Substitutions in a minibinder against a flatworm Par3/HAL N-terminal domain-containing protein

The starting design was a 69-residue minibinder that lay with its first and third helices against a Par3/HAL N-terminal domain-containing protein from Platyhelminthes. All structures were modelled, and every binding outcome is a prediction drawn from the modelled interface, not a measurement.

Target sequence: MKLTVCFGDTKVVVPCGSGDISVRNLAFNSLKRVRNTLPKLGPHDRVVVHSVTIARDGGILDWDDLVRDVLDDRELVLSILVDIIFVVTFQC

Starting design: PSLEEMEIMANIAQEIIDILLDKDETSVSISTIKRMVKKQVFKSKKLAVMIVAKTLEAVGVKVDYSDNQ

Backbone model:
Amino acid sequence: MKLTVCFGDTKVVVPCGSGDISVRNLAFNSLKRVRNTLPKLGPHDRVVVHSVTIARDGGILDWDDLVRDVLDDRELVLSILVDIIFVVTFQC
Amino acid sequence: PSLEEMEIMANIAQEIIDILLDKDETSVSISTIKRMVKKQVFKSKKLAVMIVAKTLEAVGVKVDYSDNQ
Repeated sequence: MKLTVCFGDTKVVVPCGSGDISVRNLAFNSLKRVRNTLPKLGPHDRVVVHSVTIARDGGILDWDDLVRDVLDDRELVLSILVDIIFVVTFQC
Repeated sequence: PSLEEMEIMANIAQEIIDILLDKDETSVSISTIKRMVKKQVFKSKKLAVMIVAKTLEAVGVKVDYSDNQ
């Protein structure tokens, strides 16, 4: 199966085999792929995936869900990239 | 934590994420976090470890708390 992960206007296709990977693995694979396609815009390229949602219905996915259990083949997934400093501040 | 301390914690978390991406891994041990925090100046290293660990979990990293020390 294949999924398309959308970071705003930037889309990356992630091959998932049978879908026996976790949502966290999907997010990390998509982050690695998008880092190779985004232009370098400044001295701090420390963006991370904050959340993963189903484009069809806005359903928020758990990191430990299996992709095949929660997503259909060729489905669109929305992901938000944030500067990790914002995540640090929320933990304080 | 001060703004300076939060920036240091962000840099530690990002370095861990960069290492995990290079290795195609999604988990890190708590002992790795402790070692990286130990190299830096914090008012409370225990608090800094906790914040880094929580930050990593929030962005999809699995933190393994079953380390040797």

Binder M6, M9, A10, A13 and T55 covered a largely hydrophobic target helix running from I84 to C92. Binder L20, L21, T26 and V61 gathered around target F28, while binder E7, D18 and D24 formed salt bridges with target R46, R35 and K32, respectively. Each variant was built on and compared with the template, meaning the best design so far. Substitutions always refer to the binder.

T26L/G60E, when placed in the starting design, shifted predicted binding sharply for the worse. The variant could not be positioned reliably on the target. Both residues sat in loops, where T26 had hydrogen-bonded to target N25 and the G60 backbone to target R24. Leucine lacks threonine's hydroxyl, and glutamate may strain a loop shaped around glycine, but the effects could not be separated.

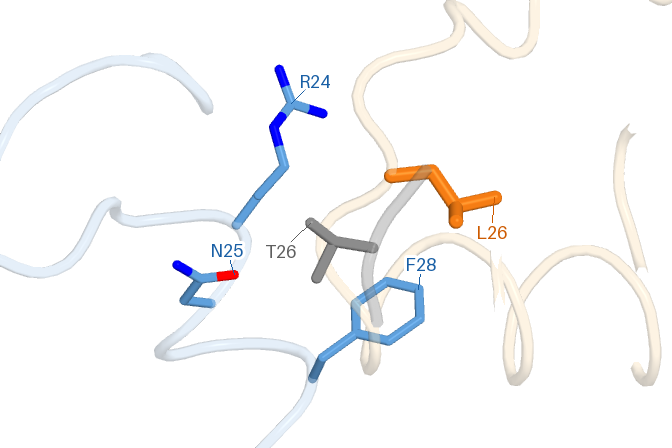
T26L near target R24, N25 and F28, overlaid on the earlier pose, with the old side chain gray, the new one orange and target residues blue. Each close-up shows one of several predicted models, with close polar atoms joined by dashes; the description keeps to bonds found in a majority of the models.

With A10S/L20Y/E25I, predicted affinity worsened. S10 still met target I85, though with a polar hydroxyl poorly suited to that surface. Y20 lost leucine's contact with target F28, and I25 made no lasting contact. The backbone hydrogen bond from binder L21 to target K32 also disappeared, suggesting that this end of the first helix had loosened.

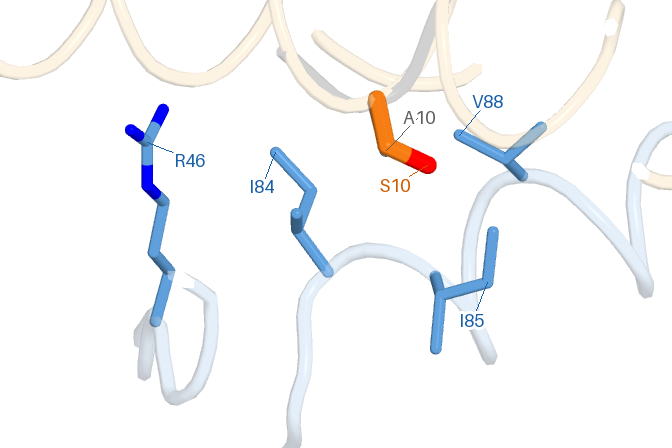
A10S beside target R46, I84, I85 and V88.

E7K/K62Y was predicted to be neutral for binding. K7, in the first helix, gave up the salt bridge to target R46 and only grazed target I85. On the second strand, Y62 stayed as marginal to target R24 as lysine had been. Since even charge reversal was tolerated, the E7 bridge appeared dispensable.

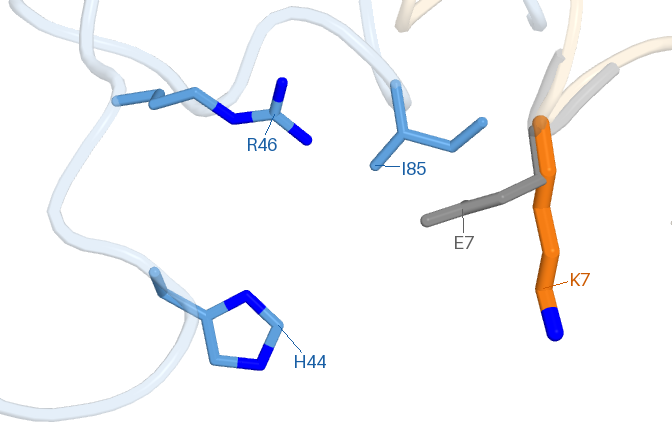
E7K with target H44, R46 and I85.

Set against the template, D24N/V59I was indistinguishable in computed binding. Loop residue N24 replaced the salt bridge to target K32 with a hydrogen bond. In the third helix, I59 met target V48 and V87 just as valine had, so its extra carbon seemed to be accommodated without benefit.

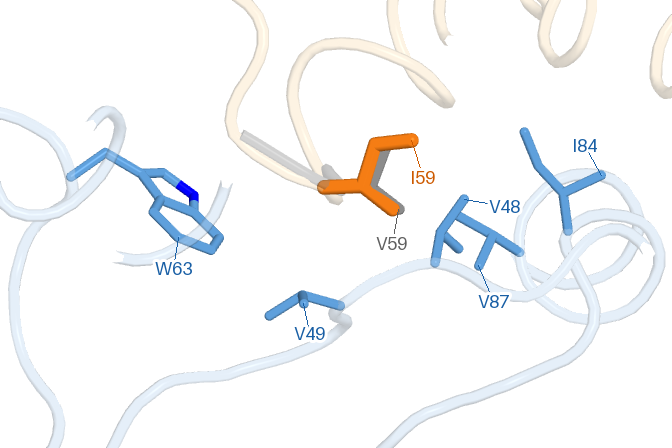
V59I among target V48, V49, W63, I84 and V87.

Placing E57K/K62I in the template shifted predicted binding favorably, and the pair was carried forward. Position 57, in the third helix, only brushed target W63 before and after. I62 now rested against target R24, plausibly because it removed a like charge and offered a nonpolar surface to the arginine's aliphatic stem, although it was not tested alone. The gain came despite binder T26 parting from target N25 and binder L20 from target F28.

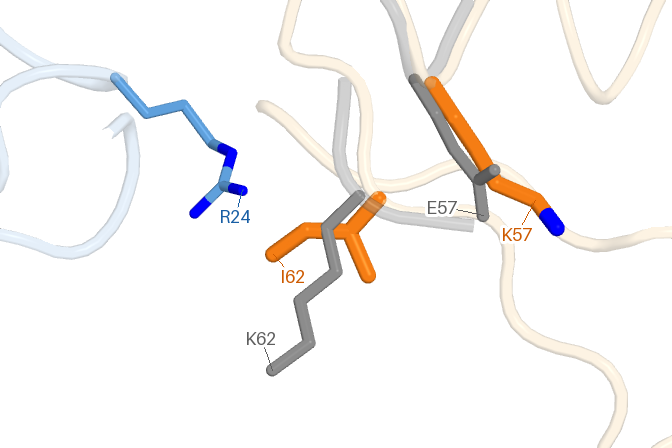
K62I and E57K, shown with target R24.

Predicted affinity fell with A10M/K54R. M10 reached beyond target I85 to R46 and I84, but binder E7 lost its salt bridge and binder A13 lost contact with target I84. R54 lay against target Q91 as lysine had. Methionine may have propped the first helix away from the target.

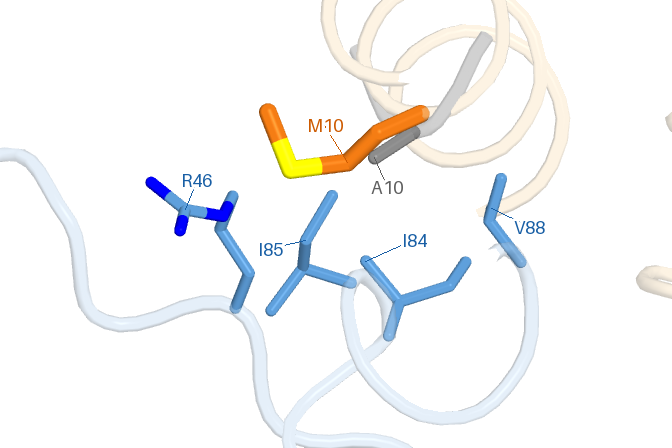
A10M facing target R46, I84, I85 and V88.

E7Y/L21M was computed to be neutral for binding. Y7 traded the bridge to target R46 for nonpolar contact with target I85. M21, hydrophobic like leucine, kept the contacts with target F28, L31 and R35 and the backbone hydrogen bond to K32. Binder I17 slipped off target V48 without evident net cost.

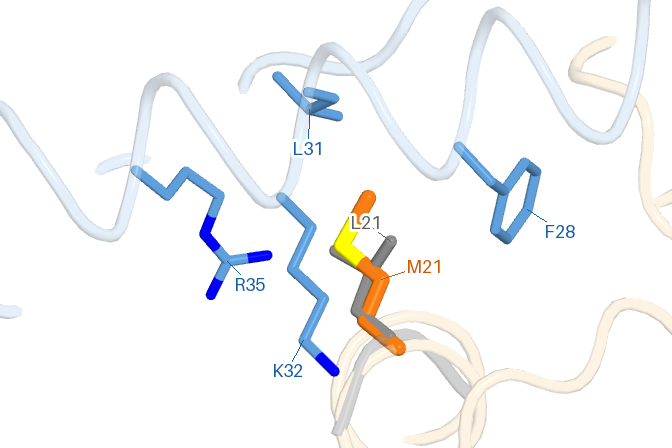
L21M with target F28, L31, K32 and R35.

Compared with the template, E7Q/A10Y/T55Y was far inferior in predicted binding. Q7 no longer held target R46, while Y10 hydrogen-bonded to it and touched target I84 and I85. Y55 kept only target V88, where threonine had also reached I84 and V87. Binder P1 lost target C92, and binder M6 and M9 lost target V88, as though the aromatic rings had wedged the helices apart.

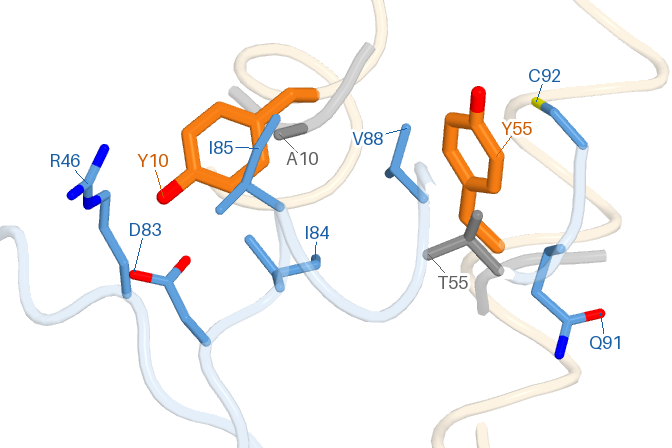
T55Y and A10Y with target R46, I84, I85, V88 and nearby residues.

Adding I17V/D24N moved predicted binding in a favorable direction, and this variant became the template. V17, in the first helix, retained contact with target V48, and N24 again turned the salt bridge to target K32 into a hydrogen bond. Because D24N had appeared in a neutral variant, a better fit of the smaller valine was a plausible cause, but the contacts did not explain the gain.

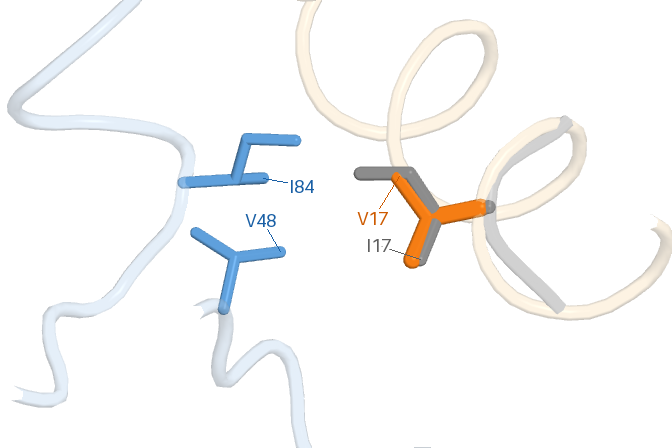
I17V beside target V48 and I84.

With L3M/N24D/V49A, predicted affinity was maintained. Binder positions 3 and 49 stayed clear of the target, and D24 restored the salt bridge to target K32. That lysine seemed equally well served by a charged or a neutral partner.

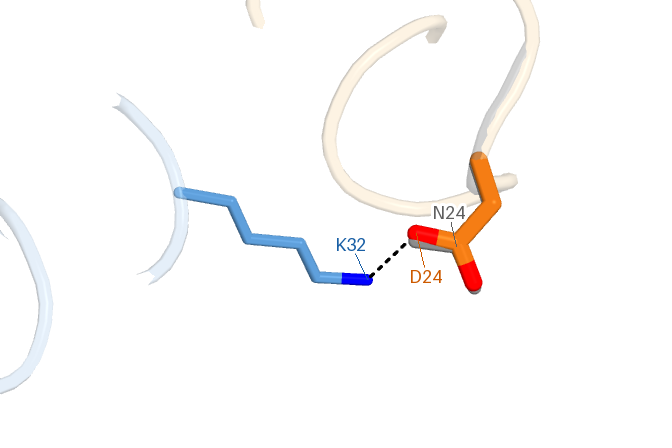
N24D next to target K32.

M6K/N11D/T55A was predicted to be favorable for binding and was adopted into the template. K6 kept contact with target C92 but left V88. D11 converted a hydrogen bond with target R46 into a salt bridge, and A55 touched target V87 and V88 but no longer I84. Binder A10 gained contact with target R46 and I84, and binder Q14 hydrogen-bonded to the backbone of target V47. Charge pairing and a smaller residue at 55 may together have seated the first helix closer, though no substitution was isolated.

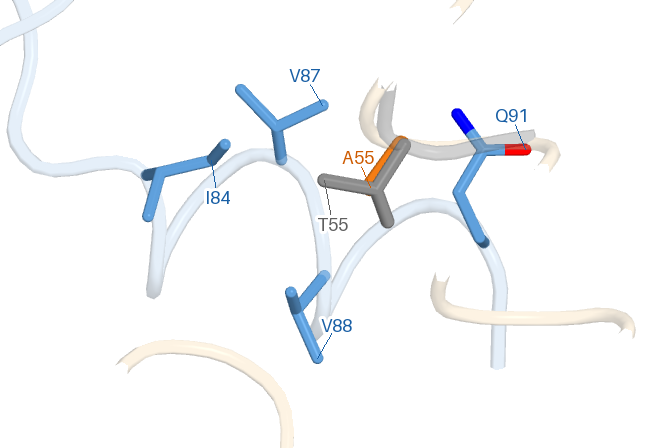
T55A against target I84, V87, V88 and Q91.

Against that template, A13K/I51V was far inferior in computed binding, and no dependable binding geometry emerged. A13 had faced target I84, and I51, in the third helix, had covered target V88 and C92. Lysine probably forced bulk and charge into a tight nonpolar site, while valine may have left a gap.

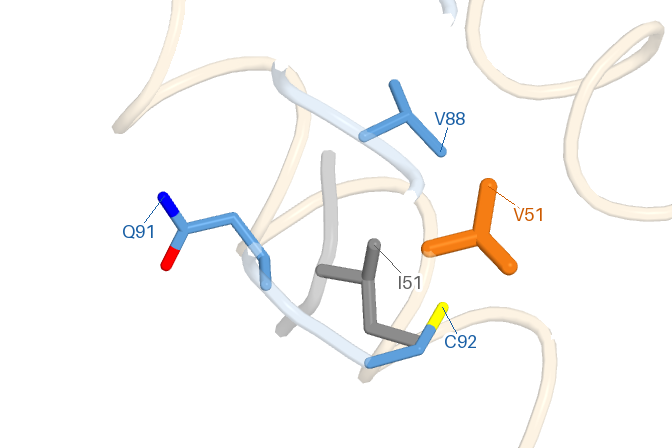
I51V near target V88, Q91 and C92, overlaid on the earlier pose.

D18Y/A55W, introduced into the template, shifted predicted binding very unfavorably. Y18 gave up the salt bridge to target R35, instead lying against it and hydrogen-bonding to the backbone of target D45. W55 touched target I84 and I85 and hydrogen-bonded to the backbone of I84 and V87. However, binder P1 and K6 lost target C92, and binder M9 lost target V88. This resembled the T55Y variant and suggested again that a large ring at 55 displaced the binder's N-terminal end.

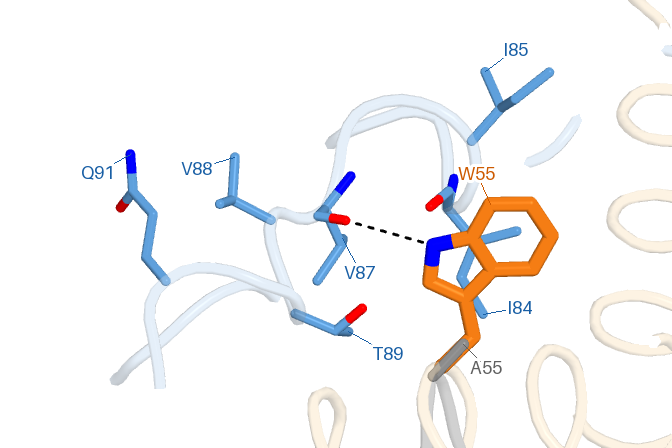
A55W with target I84, I85, V87, V88, T89 and Q91.

Predicted affinity held steady with Q14Y/L21M. Y14 stayed against target R46 and exchanged the hydrogen bond to target V47 for contact with V48. M21 kept leucine's partners and also leaned on target K32, while binder I51 lost target V88. These gains and losses may have balanced.

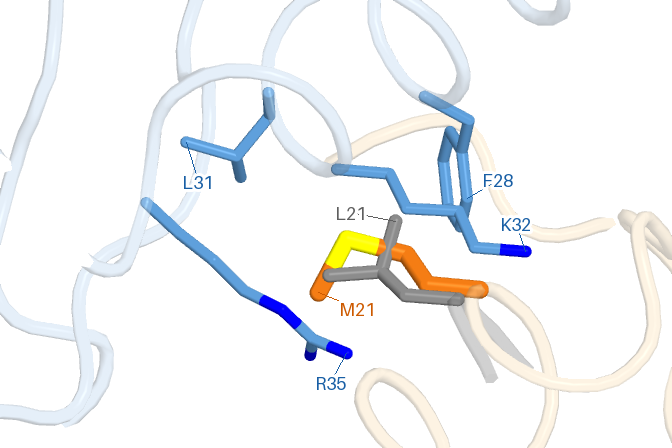
L21M amid target F28, L31, K32 and R35.

A13M/V59I was expected to be unfavorable for binding. M13 extended from target I84 to V88, but binder A10 lost target R46 and I84, and binder Q14 lost its hydrogen bond to target V47. I59 kept valine's partners and had been tolerated earlier, so crowding at 13 was the likelier cause.

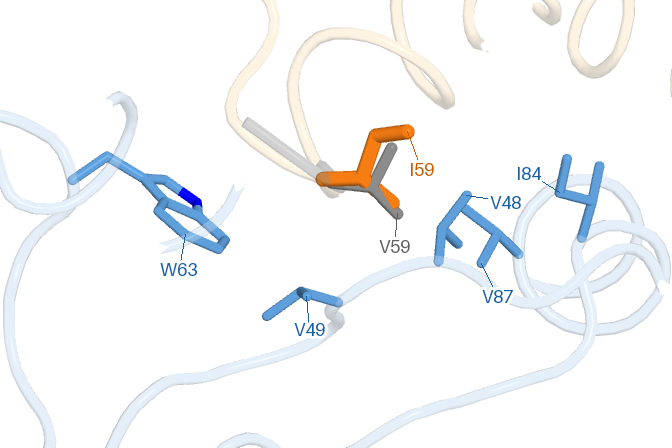
V59I with target V48, V49, W63, I84 and V87.

Relative to the template, Q14V/T26E/I62Q was inferior in predicted binding. V14 still touched target R46 but could not hydrogen-bond to V47. E26 added a hydrogen bond to target N25, and Q62 remained against target R24 with a more polar side chain. Binder D22 lost its salt bridge to target R35, binder A10 lost target I84, and binder I51 lost target V88. With losses so scattered, no single substitution could be blamed.

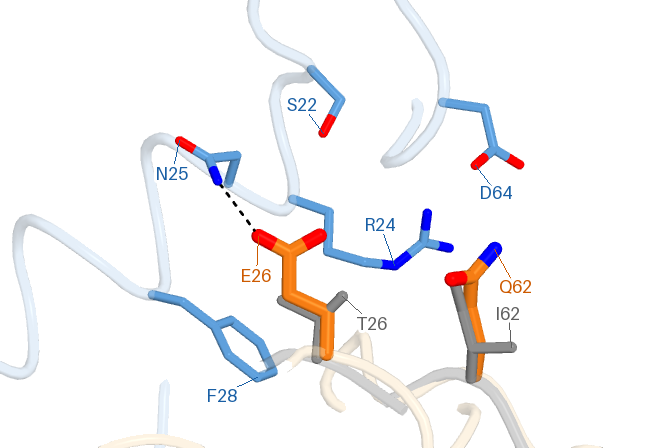
T26E and I62Q with target R24, N25, F28 and nearby residues.

The best design overall carried M6K/N11D/I17V/D24N/T55A/E57K/K62I. Its interface was modelled with confidence, and its predicted binding was far better than that of the starting design.

Final design: PSLEEKEIMADIAQEIVDILLDKNETSVSISTIKRMVKKQVFKSKKLAVMIVAKALKAVGVIVDYSDNQ

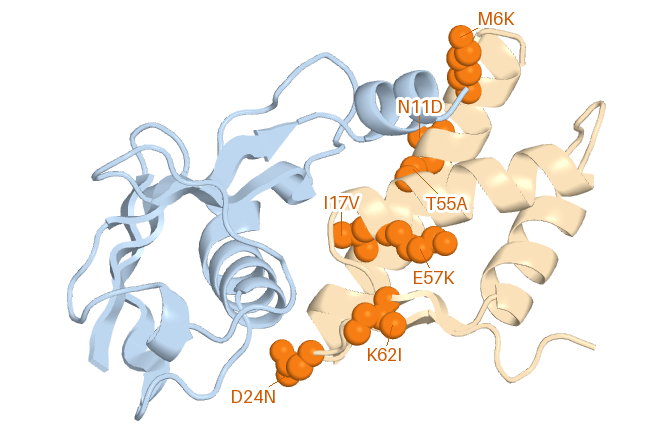
The final complex, with the target pale blue, the binder pale orange and side chains that differ from the start as orange spheres.

For this target, the predictions favored a close, nonpolar fit against the helix from I84 to C92, with alanine at binder positions 10, 13 and 55, flanked by M9 and I51. Every variant that put a large residue at one of those alanine positions fared worse, even when it made new contacts, as did the one with serine at 10. Modest hydrophobic residues suited the remaining core: valine at binder 17 and valine or isoleucine at 59 against target V48, leucine or methionine at 21 against target F28 and L31, and isoleucine at 62 beside target R24.

At the basic rim, the favored design paired binder D11 with target R46 and binder D18 and D22 with target R35. Either aspartate or asparagine served at binder 24 opposite target K32, and position 7 was permissive. Binder T26 and G60 appeared best left alone, although they were only changed in combinations. Above all, the predictions argued against added bulk or buried charge where the binder's helices met target I84 and V88.